Client: The target is a bacterial methyltransferase type 11 domain-containing protein: MREAIVDYVKWALEHFSYEEPILDTCAGWEPNYYQPLFPGKRYIKQDMQEFDPPCIDILCDITDMKPVSDKSIGLVLNLESLEHIPYPQKAIDEIYRVLKPEGLLILTTVMHFKIHHAPKDYWRFTPEGIELLLRRFKILDCSLEGDLKRPKGIWVIAQKTSQPEEWGKLPVLRVVKSDDRFSEKMKRRMKRIIPKKNKK

The starting binder is a nanobody, numbered sequentially along its chain: EVQLVESGGGLVQPGGSLRLSCAASGRTFWIGATGWFRQAPGQEREFVALIILSNGKTDYSDSAKGRFTISRDNAKNTVYLQMNSLKPEDTGVYFCAAVNVYDEDTYYWGQGTQVTVSS

Consultant: Every structure and binding effect we discuss is inferred by computation, not observed.

Client: The first step changes the binder's CDR1, with glutamate in place of Phe29 and leucine in place of Gly32. What happens?

Consultant: Computed binding goes down sharply. Phe29 rests against the target's Glu128, Leu170 and Leu173, while Gly32 only grazes target Met186. The variant cannot be placed reliably. A carboxylate beside an acid and two leucines is a plausible problem, but so is added bulk at 32.

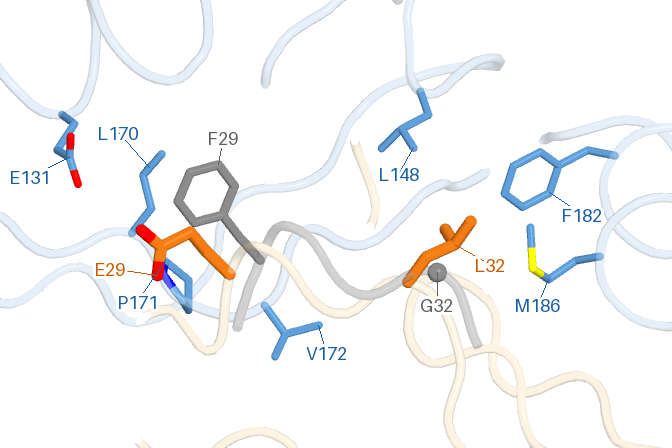
Glutamate in place of Phe29 and leucine in place of Gly32 near target Leu170 and Met186, with old side chains gray, new ones orange and target residues blue. Dashes in these pictures mark polar contacts in a single prediction; the text counts only contacts that most of the models share.

Client: What about asparagine in place of Ser54, in CDR2?

Consultant: The modelled interface improves, and this becomes the baseline. Serine lies against target Arg174 and Val175, with a backbone-to-backbone hydrogen bond to the latter. Asparagine keeps all that, reaches target Leu148 and Phe182, and hydrogen-bonds to the backbone of target Leu173. The longer polar side chain seems to fill the site better, although binder Lys57 loses its salt bridge to target Asp180.

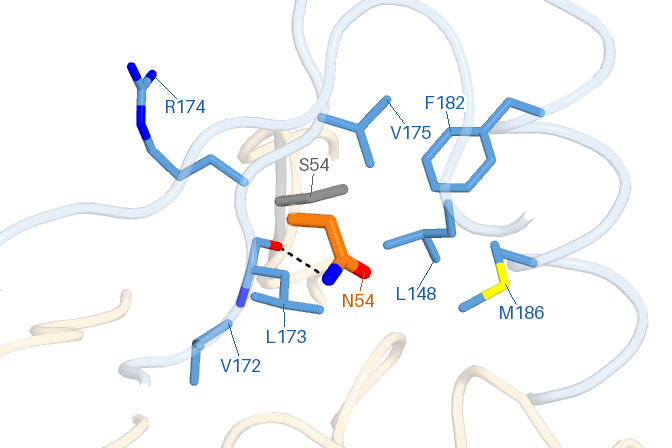
Asparagine in place of Ser54, with target Leu148, Leu173, Arg174, Val175 and Phe182.

Client: And tyrosine in place of Phe29, tyrosine in place of Asn55, tryptophan in place of Val99 and arginine in place of Tyr107?

Consultant: The calculation strongly disfavors the set. Tyr29 adds a hydrogen bond to target Glu128, but Tyr55 trades one to target Ser183 for broader packing. Trp99 touches target Met186 instead of Arg189, and Arg107 gives up tyrosine's contacts with target Ile193 and Lys196 and its hydrogen bond to the Ile194 backbone. Those losses may outweigh the gains.

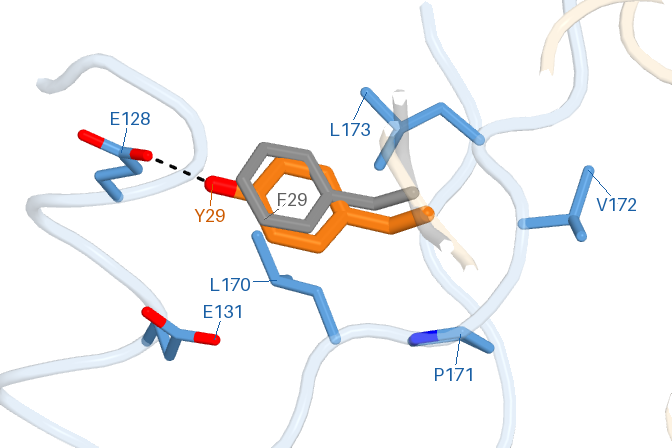
Tyrosine in place of Phe29, with target Glu128, Leu170 and Leu173.

Client: In CDR3, how do aspartate in place of Val99 and proline in place of Val101 fare?

Consultant: They are computed to be highly unfavorable together. In the baseline, Val99 sits against target Arg189 and Met190, and Val101 against target Leu148. The variant has no dependable pose, so either mutation could be responsible.

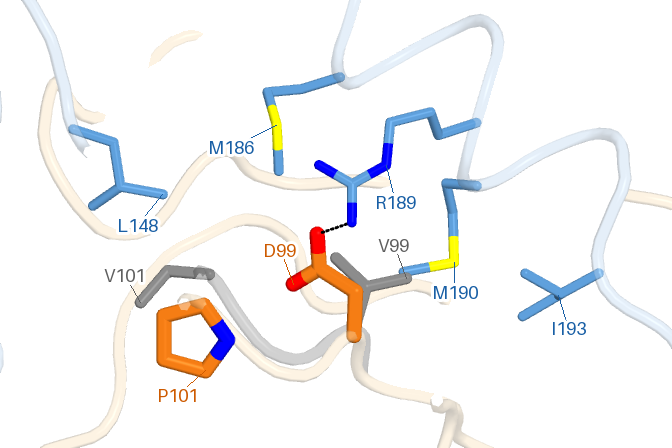
Aspartate in place of Val99 and proline in place of Val101, with target Leu148, Arg189 and Met190.

Client: Next come serine in place of Asn54, arginine in place of Asn55, valine in place of Asn100 and leucine in place of Tyr102.

Consultant: The modelled interface deteriorates badly, leaving the binder's position uncertain. Ser54 undoes the earlier gain, and the other replaced residues all make hydrogen bonds with the target: Asn55 to Ser183, Asn100 through backbone to Arg189, and Tyr102 to the Leu148 backbone. Disturbing so many at once may be too much.

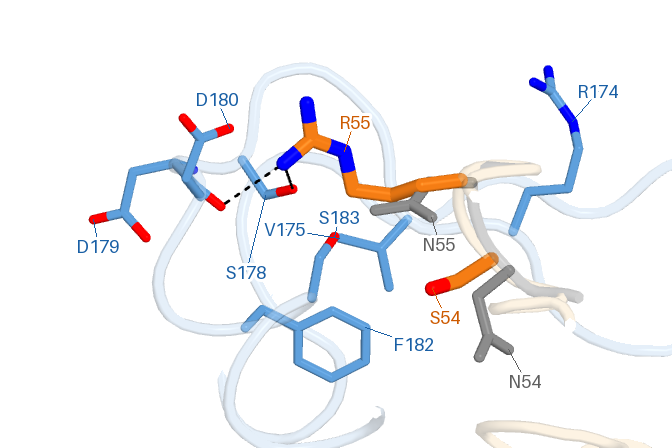
Serine in place of Asn54 and arginine in place of Asn55, with target Arg174, Val175 and Ser183.

Client: What follows from phenylalanine in place of Leu50, glutamate in place of Asp103, leucine in place of Glu104 and tyrosine in place of Asp105?

Consultant: A large fall in computed binding. CDR2's Leu50 nestles against target Lys187, Met190 and Lys191, whereas phenylalanine misses Lys191. In CDR3, positions 103 and 104 lose their backbone hydrogen bonds to target Arg189, and Glu104's salt bridge to target Lys185 goes too. Tyr105 finds no lasting contact. The grip on this basic helix appears to loosen in several places.

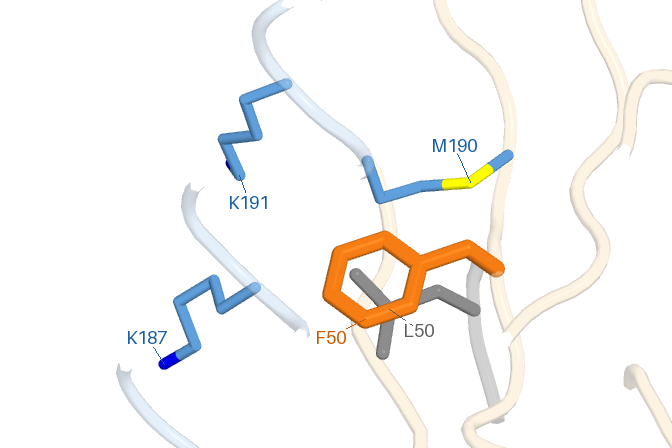
Phenylalanine in place of Leu50, with target Lys187, Met190 and Lys191.

Client: What does proline in place of Val101 do alone?

Consultant: It is heavily disfavored by the calculation. Valine touches target Leu148, while the proline variant yields no trustworthy arrangement. Proline restricts the backbone and removes an amide hydrogen, which this version of the loop may not accommodate.

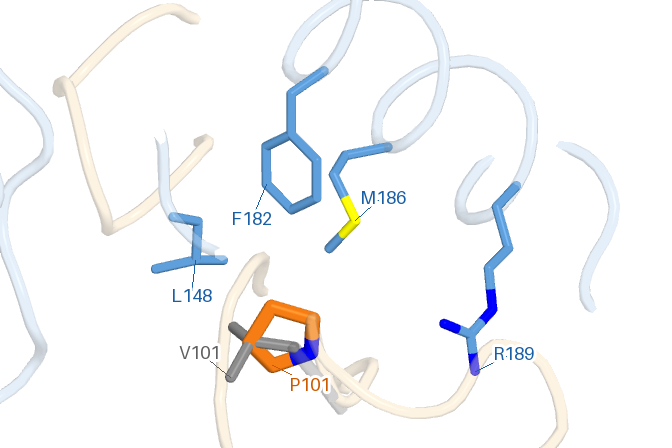
Proline in place of Val101, with target Leu148, Met186 and Arg189.

Client: Consider tyrosine in place of Phe29, aspartate in place of Val99, glycine in place of Asp103 and histidine in place of Tyr107.

Consultant: Computed binding goes up, and all four enter the baseline. Tyr29 keeps the ring's packing and hydrogen-bonds to target Glu128. Asp99 gives up target Met190 but forms a salt bridge with target Arg189. Gly103 loses the backbone hydrogen bond to that arginine, and His107 retains only target Ile193. The new polar pairings plausibly help, yet both Tyr29 and Asp99 also appear in disfavored sets, so credit belongs to the combination.

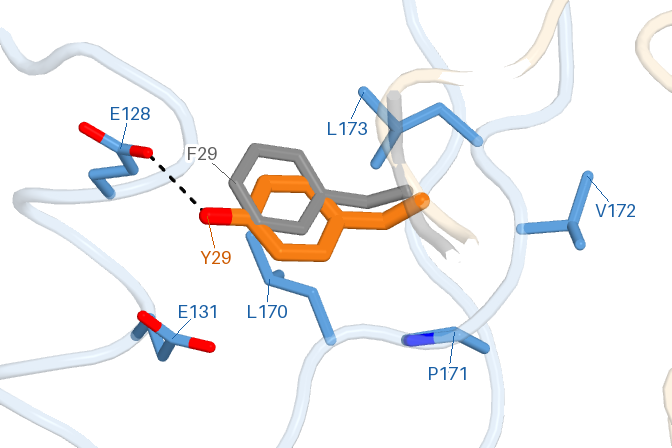
Tyrosine in place of Phe29, with target Glu128, Leu170 and Leu173.

Client: How about arginine in place of Gly35, threonine in place of Ile52, arginine in place of Asn55 and tyrosine in place of Asp99?

Consultant: This is computed to be very unfavorable, with no credible pose. Gly35 lies just at target Met190, Ile52 covers target Ser183 and Met186, and Asn55 bonds to that serine. Tyr99 cannot replace the salt bridge to target Arg189. Removing an acid and adding two arginines probably suits this positively charged helix poorly.

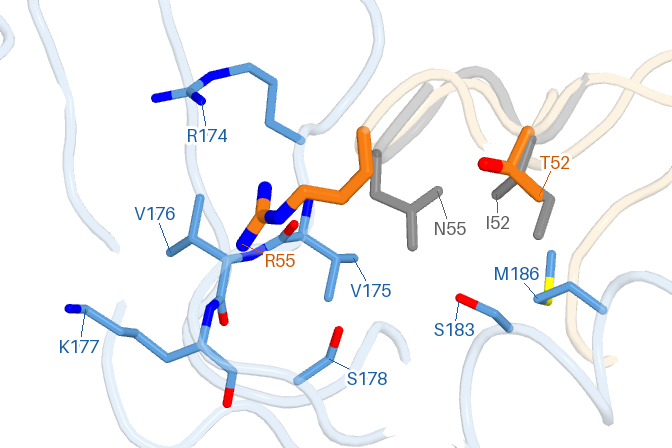
Arginine in place of Asn55 and threonine in place of Ile52, overlaid on the baseline pose near target Val175, Ser183 and Met186.

Client: And lysine in place of Leu50 with arginine in place of Lys57, both in CDR2?

Consultant: The modelled interface deteriorates severely, and the placement becomes unreliable. Lys57 only brushes target Ser183, so suspicion falls more on position 50, where a positive charge would replace a hydrophobic contact with target Met190, between target Lys187 and Lys191. The pair does not prove that.

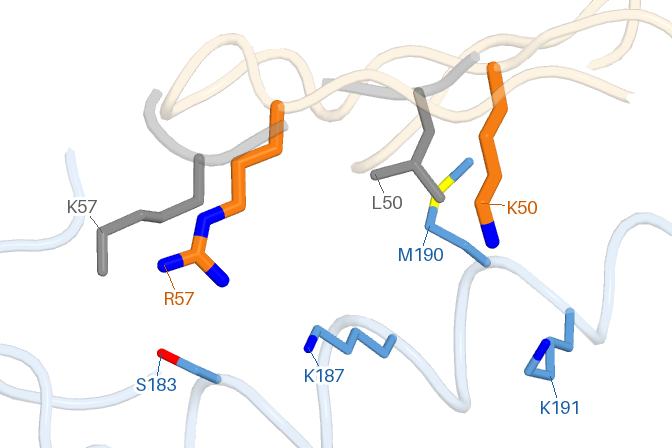
Lysine in place of Leu50 and arginine in place of Lys57, with target Ser183, Lys187, Met190 and Lys191.

Client: What is the effect of aspartate in place of Tyr29?

Consultant: Computed binding drops steeply, and no convincing complex emerges. This single mutation removes the ring lying on target Leu170 and Leu173 and swaps a hydrogen-bond donor to target Glu128 for a like charge. Lost packing and repulsion are both likely, consistent with the earlier glutamate variant.

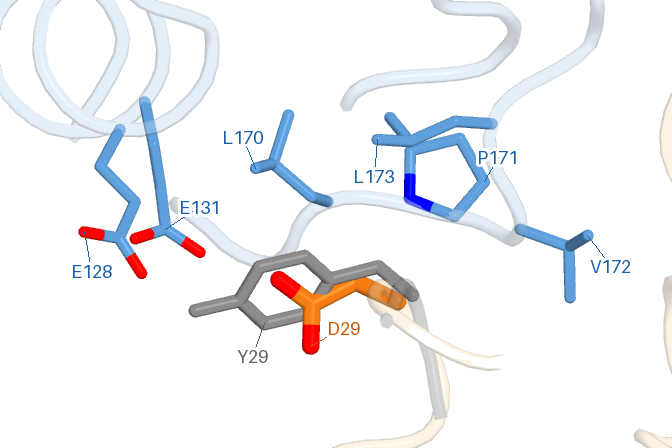
Aspartate in place of Tyr29, overlaid on the baseline pose with target Glu128, Leu170 and Leu173.

Client: The next step has arginine in place of Gly32, glutamate in place of Ile52, tyrosine in place of Asn54 and glutamate in place of Asp99.

Consultant: The calculation disfavors it by a wide margin and settles on no pose. Gly32 and Ile52 both border target Met186, so two charges would arrive beside a hydrophobic side chain. Tyrosine may be too large where Asn54 bonds to the backbone of target Leu173, and Glu99 lengthens the partner of target Arg189. Their effects cannot be separated.

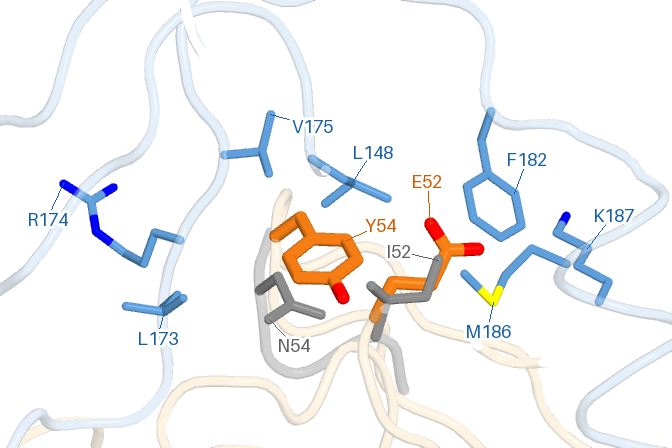
Tyrosine in place of Asn54 and glutamate in place of Ile52, with target Leu173, Val175 and Met186.

Client: What of phenylalanine in place of Tyr29, leucine in place of Gly35, isoleucine in place of Leu53 and serine in place of Asp99?

Consultant: They are computed to be strongly unfavorable, and the binding arrangement is unresolved. The mutations remove the hydroxyl that bonds to target Glu128 and the charge that pairs with target Arg189. Leu35 might also crowd target Met190, while Leu53 has only a glancing contact with target Val172 to lose.

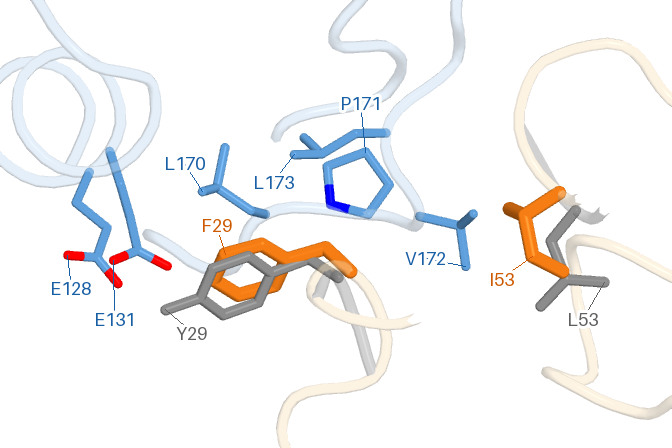
Phenylalanine in place of Tyr29 and isoleucine in place of Leu53, overlaid on the baseline pose with target Glu128, Val172 and Leu173.

Client: And valine in place of Tyr29 with glutamate in place of Leu50?

Consultant: Computed binding goes far down, without a reliable pose. Valine lacks tyrosine's reach across the target leucines and its bond to target Glu128. Glutamate might seem suited to target Lys187 and Lys191, but Leu50 also covers target Met190, a poor neighbor for a charge. Either change could explain the result.

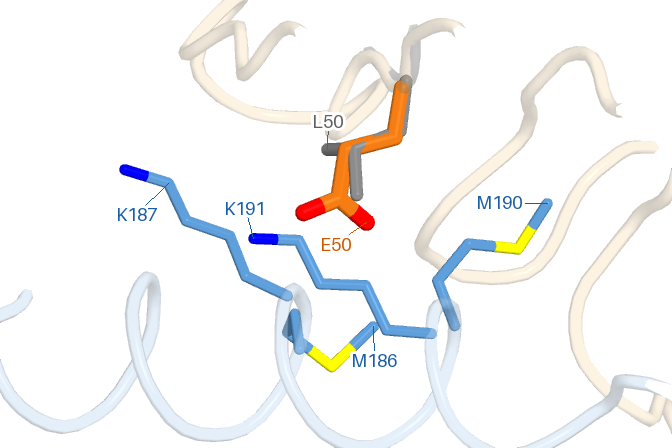
Glutamate in place of Leu50, overlaid on the baseline pose with target Lys187, Met190 and Lys191.

Client: How do proline in place of Thr28, in CDR1, and proline in place of Val101 fare?

Consultant: The pair is favored by the calculation and joins the baseline. Position 28 skims target Val172 before and after. Pro101 keeps valine's contacts with target Leu148 and Met186 and adds a backbone hydrogen bond to target Lys149. Binder Tyr29 and Gly103 also gain backbone bonds, to target Leu173 and Arg189 respectively. Pro101 is disfavored on the earlier baseline, so its fit apparently depends on context, perhaps Pro28 or the altered CDR3.

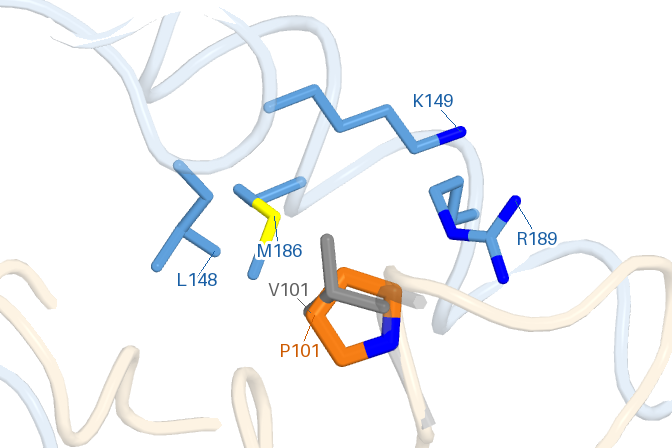
Proline in place of Val101, with target Leu148, Lys149 and Met186.

Client: What about serine in place of Ala33, in CDR1, and glutamate in place of Asp59, in CDR2?

Consultant: The modelled interface deteriorates greatly, with no secure placement. Ala33 touches target Met190, and Asp59 lies against target Lys187 while forming a salt bridge with target Lys191. A hydroxyl beside methionine or a longer acid might fit worse, but the contacts do not explain so large an effect.

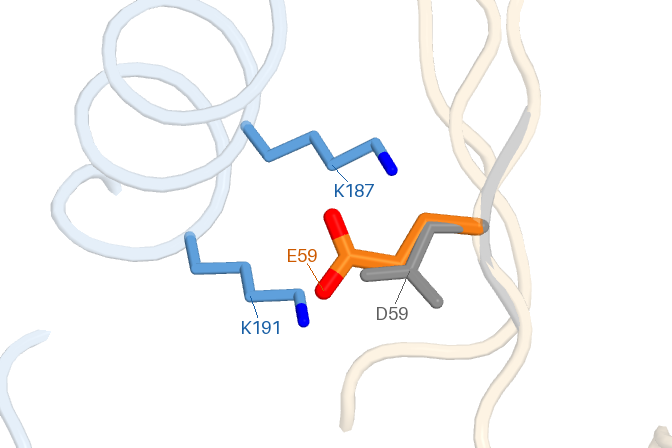
Glutamate in place of Asp59, overlaid on the baseline pose with target Lys187 and Lys191.

Client: And glutamine in place of Arg27, phenylalanine in place of Pro28, valine in place of Leu53 and glutamate in place of Asp99?

Consultant: These are strongly disfavored by the calculation, which cannot position the binder confidently. The first three residues make only marginal contact, with target Lys169 or Val172. Glutamate may misalign the salt bridge to target Arg189, or losing Pro28 may change the shape of CDR1.

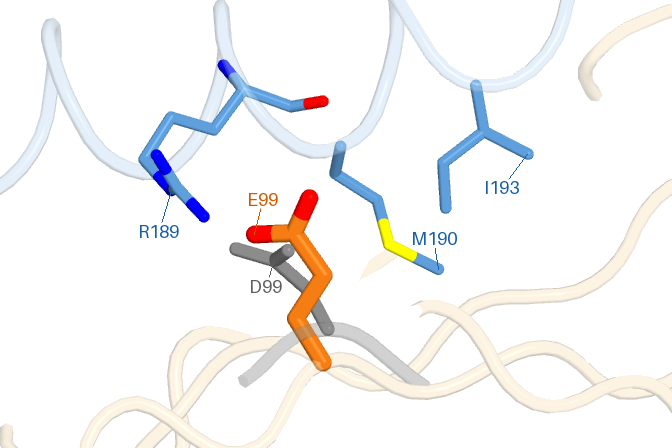
Glutamate in place of Asp99, overlaid on the baseline pose with target Arg189, Met190 and Ile193.

Client: Which design comes out best overall?

Consultant: The one carrying Pro28, Tyr29, Asn54, Asp99, Pro101, Gly103 and His107. Its predicted binding is far better than the start's, and its interface is modelled with confidence. Its sequence is: EVQLVESGGGLVQPGGSLRLSCAASGRPYWIGATGWFRQAPGQEREFVALIILNNGKTDYSDSAKGRFTISRDNAKNTVYLQMNSLKPEDTGVYFCAADNPYGEDTHYWGQGTQVTVSS

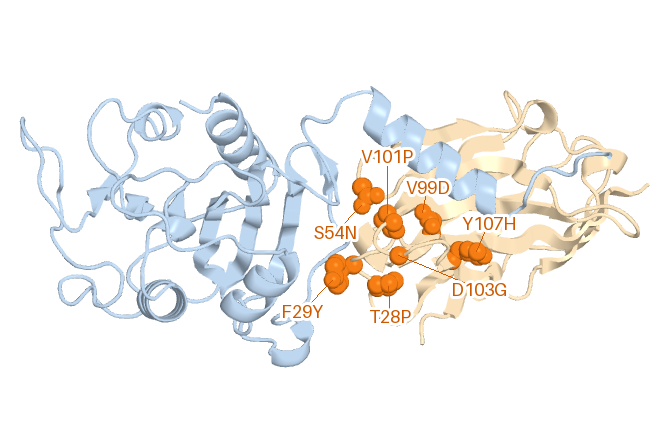
The whole final complex, with the target pale blue, the binder pale orange and side chains that differ from the start as orange spheres.

Client: So what does this target want from a binder?

Consultant: The predictions favor an aromatic ring at binder position 29, over target Leu170 and Leu173, with tyrosine also bonding to target Glu128. They favor asparagine over serine at 54, against the backbone of target residues 173 to 175. Single mutations give these two positions the clearest support.

Along the target's basic helix, the best model uses hydrophobic Ala33, Leu50 and Ile52 to cover target Met186 and Met190, while Asp59 and Asp99 pair with target Lys191 and Arg189, and Asn55 bonds to target Ser183. Binder Phe37, His107 and Trp109 cover target Ile193 and Ile194, and Pro101 and Tyr102 meet target Leu148 and Lys149.

The predictions argue against an acid at 29 and, less directly, against charges at 50 or 52, bulk at 32 or 35, and longer acids at 59 or 99. Proline at 101 is favored only in the later design, so it needs judging together with the surrounding loops.